# Designing a minibinder against a CarD-like domain

The binder covers a surface built around an exposed β-strand, with a short helical turn and several loops beside it. This surface belongs to a CarD-like/TRCF RNAP-interacting domain-containing protein from Bacillota. All structures and outcomes described here are computed, and none is an experimental measurement.

Target sequence: MFRKGEYVIYGNNGICCIEEIGVPRDTPLGDSGKEYYTLAPVFSSGKIYAPLDTKVFMRPILTKAEAEELILQIPEIRAEEVIGQDVRALGEKYKGCLDTHRCEDLVRLIKTVYRKEKRLEENGKKLAKTEREYSKLAKELLHREFSMALEVPYDEVENYITEKVAALQK

Starting binder, 68 residues: MKKKKYRLFYSFKNKKGYEGNVDFESDDLDELLEQLFEFLKKNYGDDSEFEILELIAEIREYFKRKEQ

The binder's strand 2 pairs with the target strand running from Lys47 to Tyr49. From strand 1, binder Phe9 rests against target Thr27, Pro28, Leu29 and Tyr49. The binder's helix 1 meets target Asn12, Asn13, Ser45 and Ile48, and its helix 2 reaches target Pro28.

Each variant is made from, and compared with, the template, meaning the best design so far. Edits always refer to binder positions.

## The paired strands

The first variant is D23E. Binder Asp23, in strand 2, forms a backbone hydrogen bond with target Lys47, and both lies against and hydrogen-bonds to target Tyr49. The edit is predicted to be beneficial, and the variant becomes the template. Glu23 keeps the same interactions, so the contacts alone do not explain the gain. Its extra methylene may let it reach Tyr49 more comfortably.

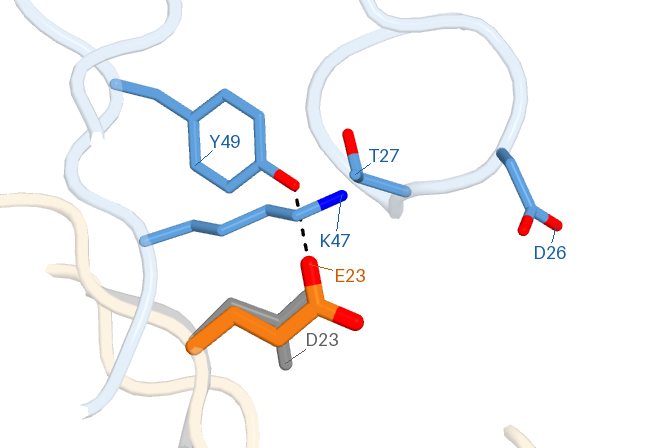
D23E beside target Asp26, Thr27, Lys47 and Tyr49, with the old side chain in gray, the new one in orange and target residues in blue. Throughout, dashed lines are the polar contacts of just the one model drawn; some don't hold up in repeat predictions, and the text doesn't count them.

G17E+N21R alters strand 2 in two places. Binder Gly17 only grazes target Lys55. Binder Asn21 nestles against target Leu29 and Tyr49, and hydrogen-bonds to the Tyr49 backbone through both its backbone and its side chain. The result is a large predicted loss, and the binder can no longer be placed reliably. Arginine may be too long to replace the asparagine, although losing the flexible glycine could also contribute.

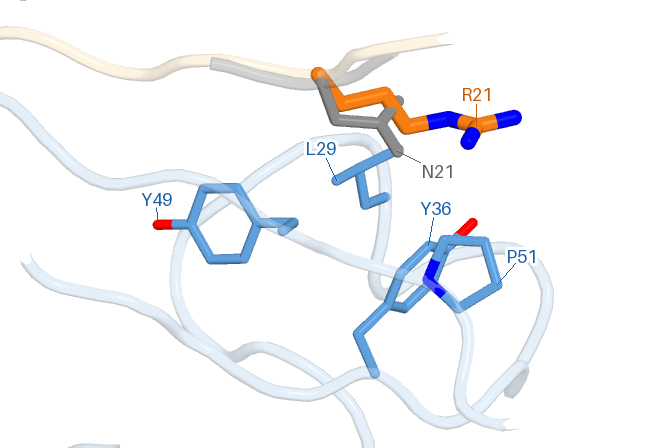
N21R with target Leu29, Tyr36, Tyr49 and Pro51.

N21Y, on its own, puts an aromatic ring in place of that same asparagine next to target Leu29 and Tyr49. Computed binding goes down. The modelled complex is too uncertain to show new contacts, but a plausible cost is the small amide that reached the target backbone.

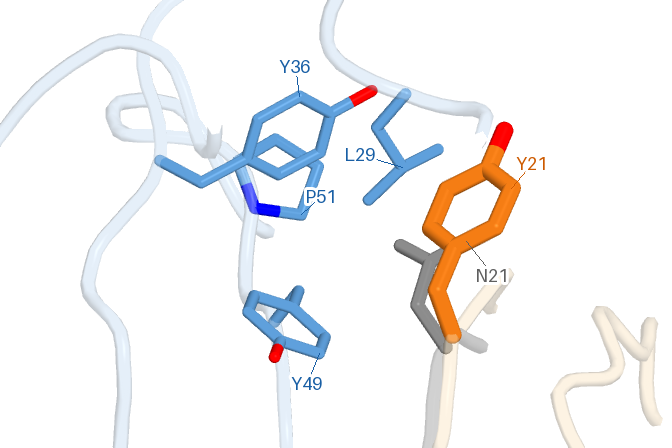
N21Y with target Leu29, Tyr36, Tyr49 and Pro51.

E23N shortens and neutralizes the glutamate that contacts target Lys47 and Tyr49. This variant scores far below the template in prediction, with no dependable binding geometry. Asparagine has neither the reach of glutamate nor the charge of the original aspartate, and giving up both may be too much.

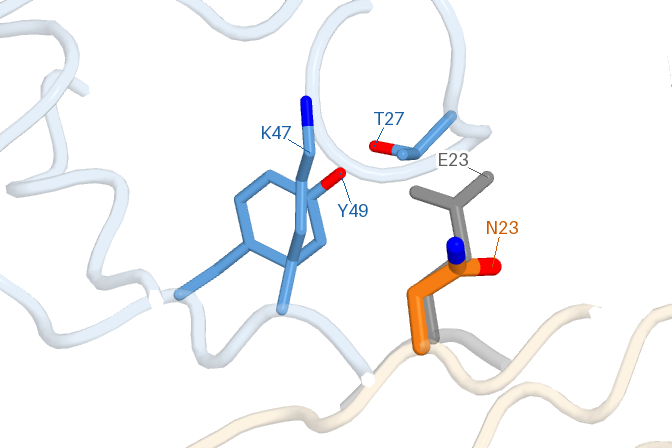
E23N with target Thr27, Lys47 and Tyr49.

## Helix 1 and the margins of the sheet

E31S changes a helix 1 glutamate that has no lasting contact with the target. The edit is predicted to be neutral and is not kept. Ser31 likewise stays clear of the target, which probably explains the indifference.

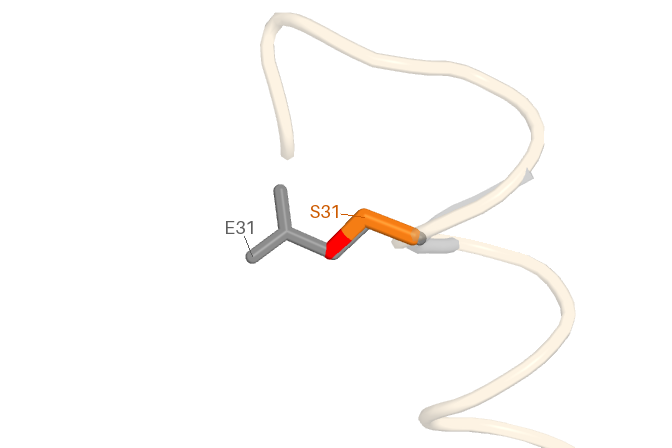
E31S, with no target residue near enough to be drawn.

K4Y+F24V combines a loop position away from the interface with binder Phe24, which leans on target Ser45 and Gly46. The pair is predicted to be deleterious, and the binder's position becomes uncertain. Valine may be too small to cover this loop, where the target's glycine leaves room for a ring, but the effect of Tyr4 cannot be separated out.

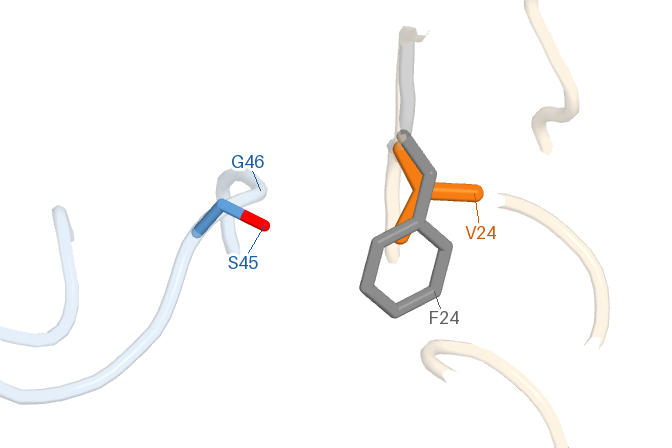
F24V with target Ser45 and Gly46.

E19D+E58D shortens two acidic side chains. Binder Glu19 forms a salt bridge with target Lys34, hydrogen-bonds to Tyr36 and touches Pro51, while binder Glu58 in helix 2 lies against target Pro28. The variant shows a predicted loss. Asp19 holds no persistent contact, and Asp58 only brushes Pro28. Since the charges are unchanged, lost reach is the likely cause, at either position or both.

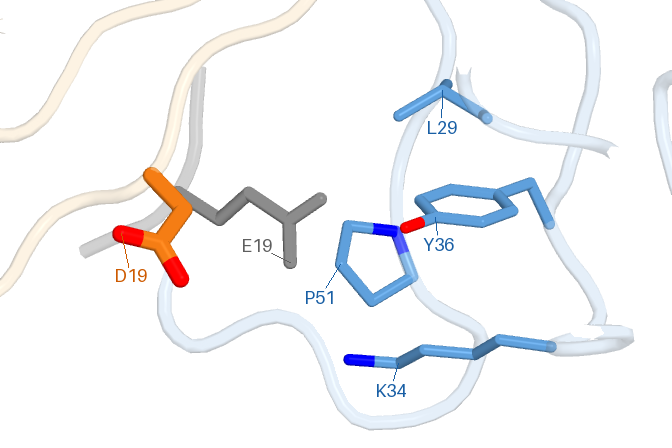
E19D, from E19D+E58D, with target Leu29, Lys34, Tyr36 and Pro51.

E19D+V22S again shortens the partner of target Lys34 and Tyr36, now together with a valine that lightly touches target Lys47 and Ile48. Computed binding falls. Ser22 retains those faint contacts, but Asp19 keeps only a trace of contact with Pro51. Both E19D variants lose the same polar bonds, suggesting that aspartate is too short here, although neither tests it alone.

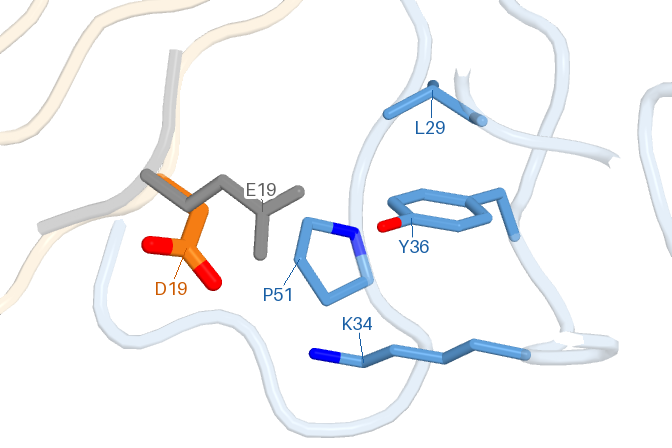
E19D, from E19D+V22S, with target Leu29, Lys34, Tyr36 and Pro51.

S11A+Q35M replaces two polar residues with nonpolar ones. Binder Ser11, in strand 1, skims target Leu29, and binder Gln35, in helix 1, sits against target Ser45. The variant is predicted to score below the template and has no well-defined placement. Methionine may be a poorer neighbor for a serine hydroxyl than glutamine is, but either edit could be responsible.

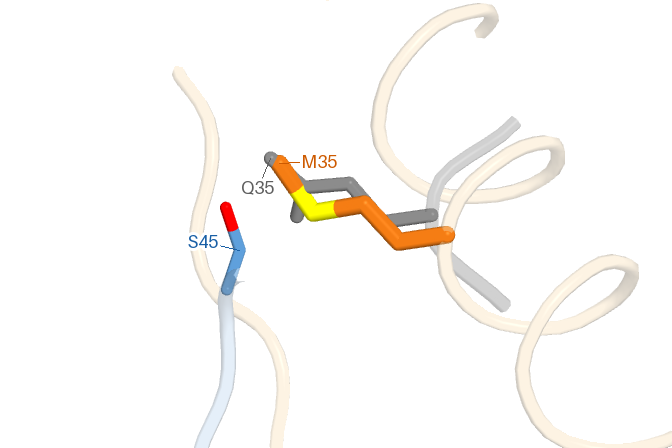
Q35M with target Ser45.

## The patch around target Leu29 and Tyr49

F9I+N21F changes both binder residues that share target Leu29 and Tyr49: Phe9, which also covers Thr27 and Pro28, and Asn21, which bonds to the target backbone. The combination is predicted to be deleterious, and the model settles on no trustworthy complex. Moving the ring from position 9 to position 21 may both uncover the patch and sacrifice the amide's hydrogen bond.

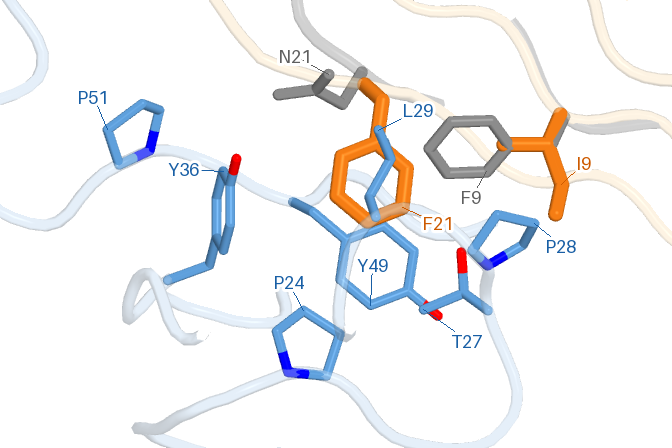
N21F and F9I with target Pro24, Thr27, Pro28, Leu29, Tyr36, Tyr49 and Pro51.

F9L+E19K swaps the ring over this patch for leucine and reverses the charge facing target Lys34. Computed binding drops sharply, leaving the binding mode unresolved. Lys19 would be expected to repel Lys34, and leucine offers less flat surface than phenylalanine. Their separate shares are unknown.

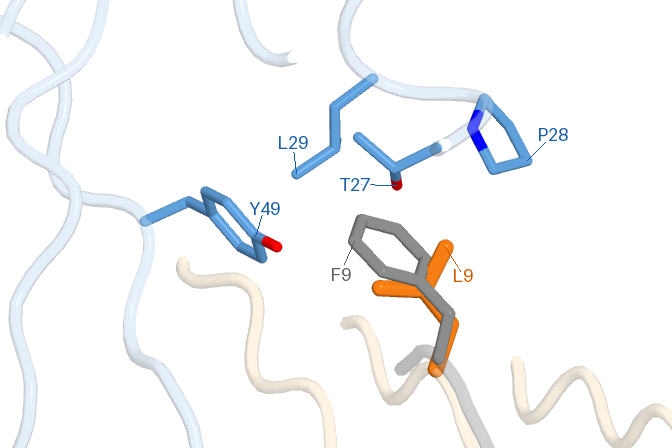
F9L with target Thr27, Pro28, Leu29 and Tyr49.

E23Q removes the charge, but keeps the length, of the binder residue bonded to target Lys47 and Tyr49. The prediction is essentially unchanged, and the template retains Glu23. Gln23 preserves the backbone pairing and still lies against Tyr49, although the hydrogen bond to that tyrosine disappears. With glutamate ahead of aspartate and glutamine far ahead of asparagine, length seems to matter most, and charge only when the side chain is short.

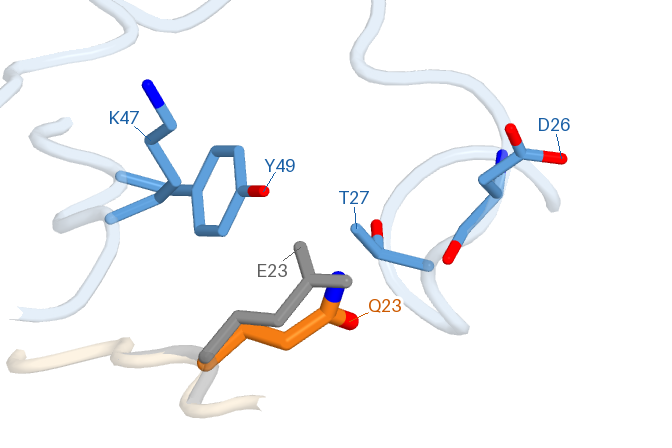
E23Q with target Asp26, Thr27, Lys47 and Tyr49.

## The target loops at Lys55 and Asn12

Y18E+K42Q edits two separate edges of the interface. Binder Tyr18 rests on target Lys55, and binder Lys42 touches target Asn12 and shares a hydrogen bond with it that involves backbone. The predicted gain is large, and this variant becomes the template, carrying D23E with it.

Glu18 contacts both Lys55 and Val56, while Gln42 keeps the hydrogen bond to Asn12. Elsewhere, binder Arg7 gains a salt bridge with target Asp26. An acid near Lys55 may be electrostatically favorable, although no salt bridge appears there. The gain belongs to the pair, since neither edit is tested alone.

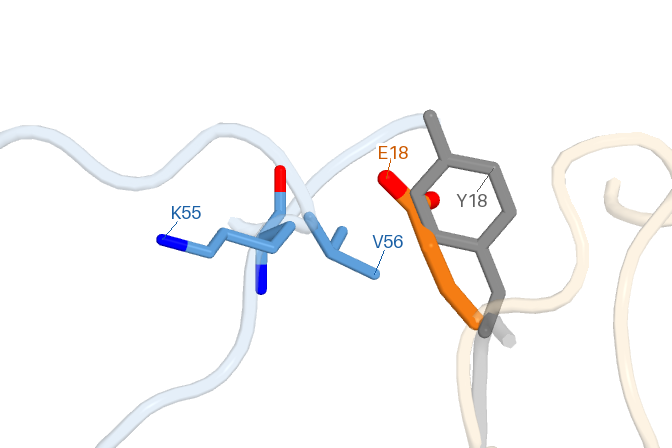
Y18E with target Lys55 and Val56.

## The middle of strand 2 and the binder helices

N21Y is now made on the new template, where binder Asn21 still lies against target Leu29 and bonds to the Tyr49 backbone. It is predicted to be strongly deleterious. This time the contacts can be read. Tyr21 maintains the backbone pairing and adds contact with target Tyr36, but the side-chain hydrogen bond to the Tyr49 backbone is gone. Binder Glu19 also loses its hold on target Lys34 and Tyr36. The ring appears to crowd out its neighbor, so an added contact comes at the expense of more valuable ones.

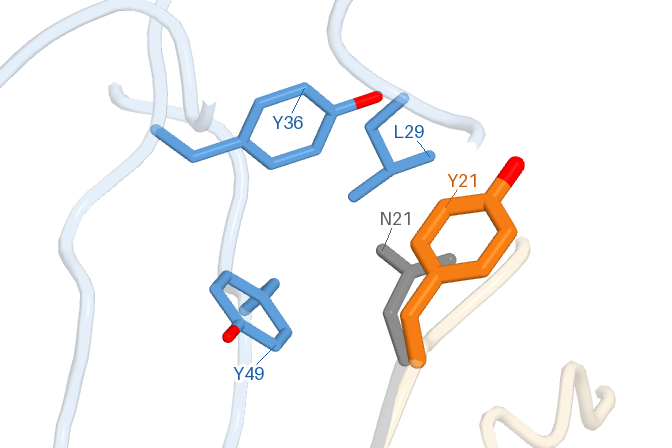
N21Y with target Leu29, Tyr36 and Tyr49.

N21Y+K41M couples the replacement of the asparagine at target Tyr49 with an edit to a helix 1 lysine outside the interface. The variant is predicted to score far below the template. Met41 makes no regular contact, Tyr21 again meets target Tyr36, and Glu19 again loses its partners. The tyrosine is probably sufficient to explain the result.

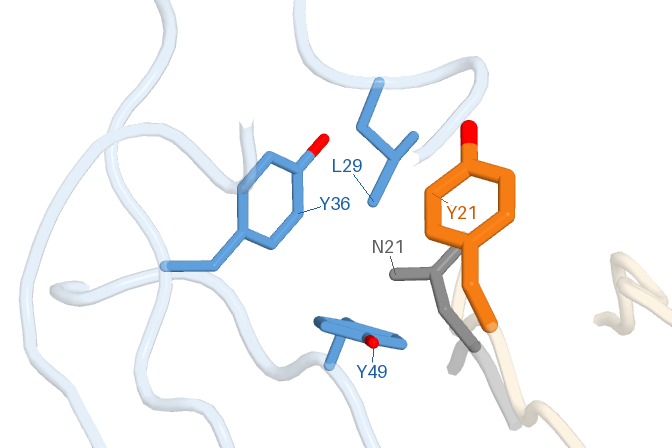
N21Y, from N21Y+K41M, with target Leu29, Tyr36 and Tyr49.

N21Y+Q42K makes the same strand edit and restores lysine in place of Gln42, which hydrogen-bonds to target Asn12. A large predicted loss follows. Lys42 has only glancing contact with target Asn12, Asn13 and Ser44. Glu19 loses its bonds even though Tyr21 makes no steady contact with Tyr36 here, so direct competition for that residue may not be the whole explanation. Because N21Y is so costly alone, this variant says little about position 42.

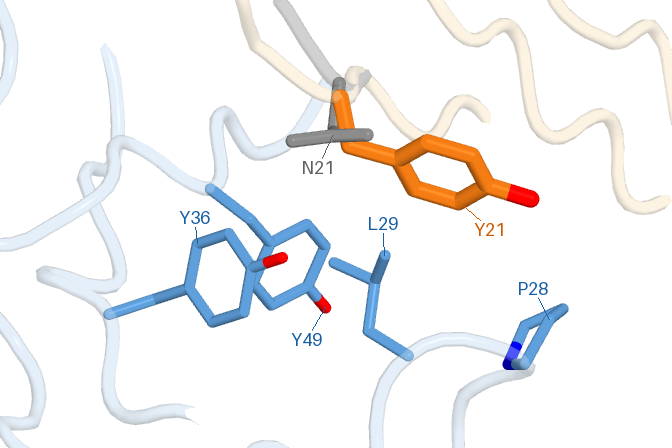
N21Y, from N21Y+Q42K, with target Pro28, Leu29, Tyr36 and Tyr49.

F39L+F50D removes a ring from each binder helix. Phe39 fits against target Asn13 and Ile48, whereas Phe50 has no consistent target contact. Computed binding decreases. Leu39 loses Ile48 and hardly reaches Asn13, Asp50 stays off the target, and the salt bridge from binder Arg7 to target Asp26 disappears. Leucine may underfill the site, and aspartate may disturb the binder's own packing.

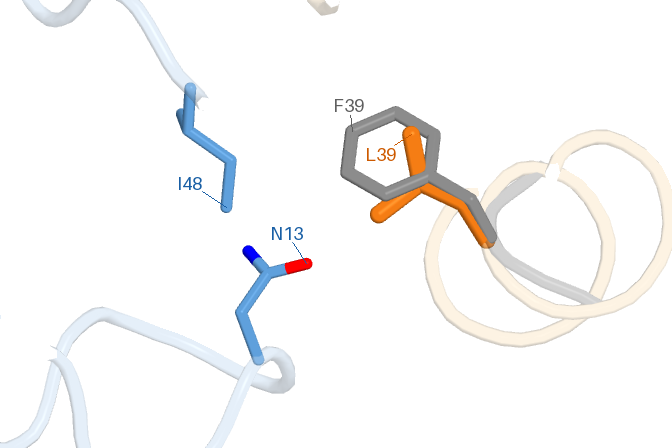
F39L with target Asn13 and Ile48.

N21Y+E38D joins the edit beside target Leu29 and Tyr49 with the shortening of a helix 1 glutamate that does not engage the target. Computed binding goes down steeply. Asp38 remains outside the interface, and Tyr21 touches target Tyr36. Binder Glu19 loses its bonds to Lys34 and Tyr36, and binder Arg7 loses its salt bridge. The pattern again points to the tyrosine.

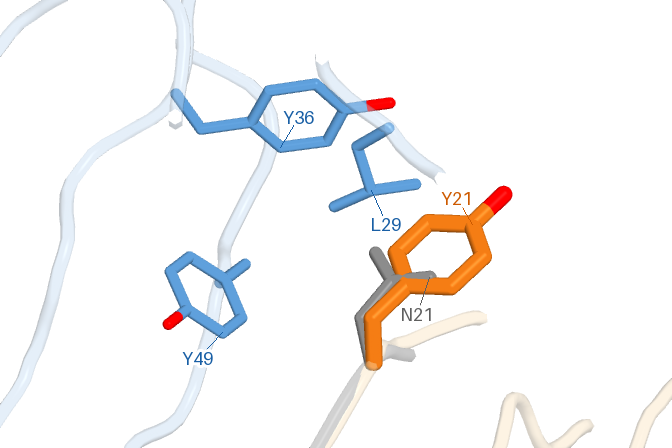
N21Y, from N21Y+E38D, with target Leu29, Tyr36 and Tyr49.

## The whole interface

The best design carries Y18E+D23E+K42Q. It is predicted to score far above the starting binder, and its interface is modelled with confidence.

Final binder: MKKKKYRLFYSFKNKKGEEGNVEFESDDLDELLEQLFEFLKQNYGDDSEFEILELIAEIREYFKRKEQ

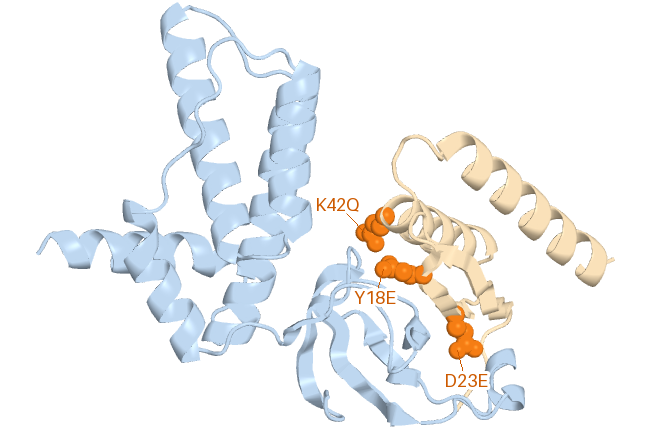
The final complex, with the target in pale blue, the binder in pale orange and the side chains that differ from the start as orange spheres.

The predictions favor a binder that pairs its strand with target Lys47 and Tyr49 through positions 23 and 21. Position 21 is best served by asparagine, whose small amide bonds to the target backbone. Position 23 favors a longer polar side chain, either glutamate or glutamine. At position 19, glutamate appears to supply both the charge and the reach needed for target Lys34 and Tyr36.

Around this strand, the predictions favor keeping phenylalanine at position 9 over target Pro28, Leu29 and Tyr49, at 24 over Ser45 and Gly46, and at 39 against Asn13 and Ile48. The evidence for each ring comes only from paired edits. At the rim, Glu18 near target Lys55 and Gln42 at target Asn12 are favored as a pair. Binder Arg7, Gln35 and Asn43 complete the modelled interface with polar bonds to target Asp26, Ser45 and Asn13, respectively.

The clearest things to avoid, by these predictions, are tyrosine at position 21 and asparagine at 23. With less certainty, they also argue against other bulky residues at 21, a shorter or positive side chain at 19, and smaller aliphatic replacements for the interface phenylalanines.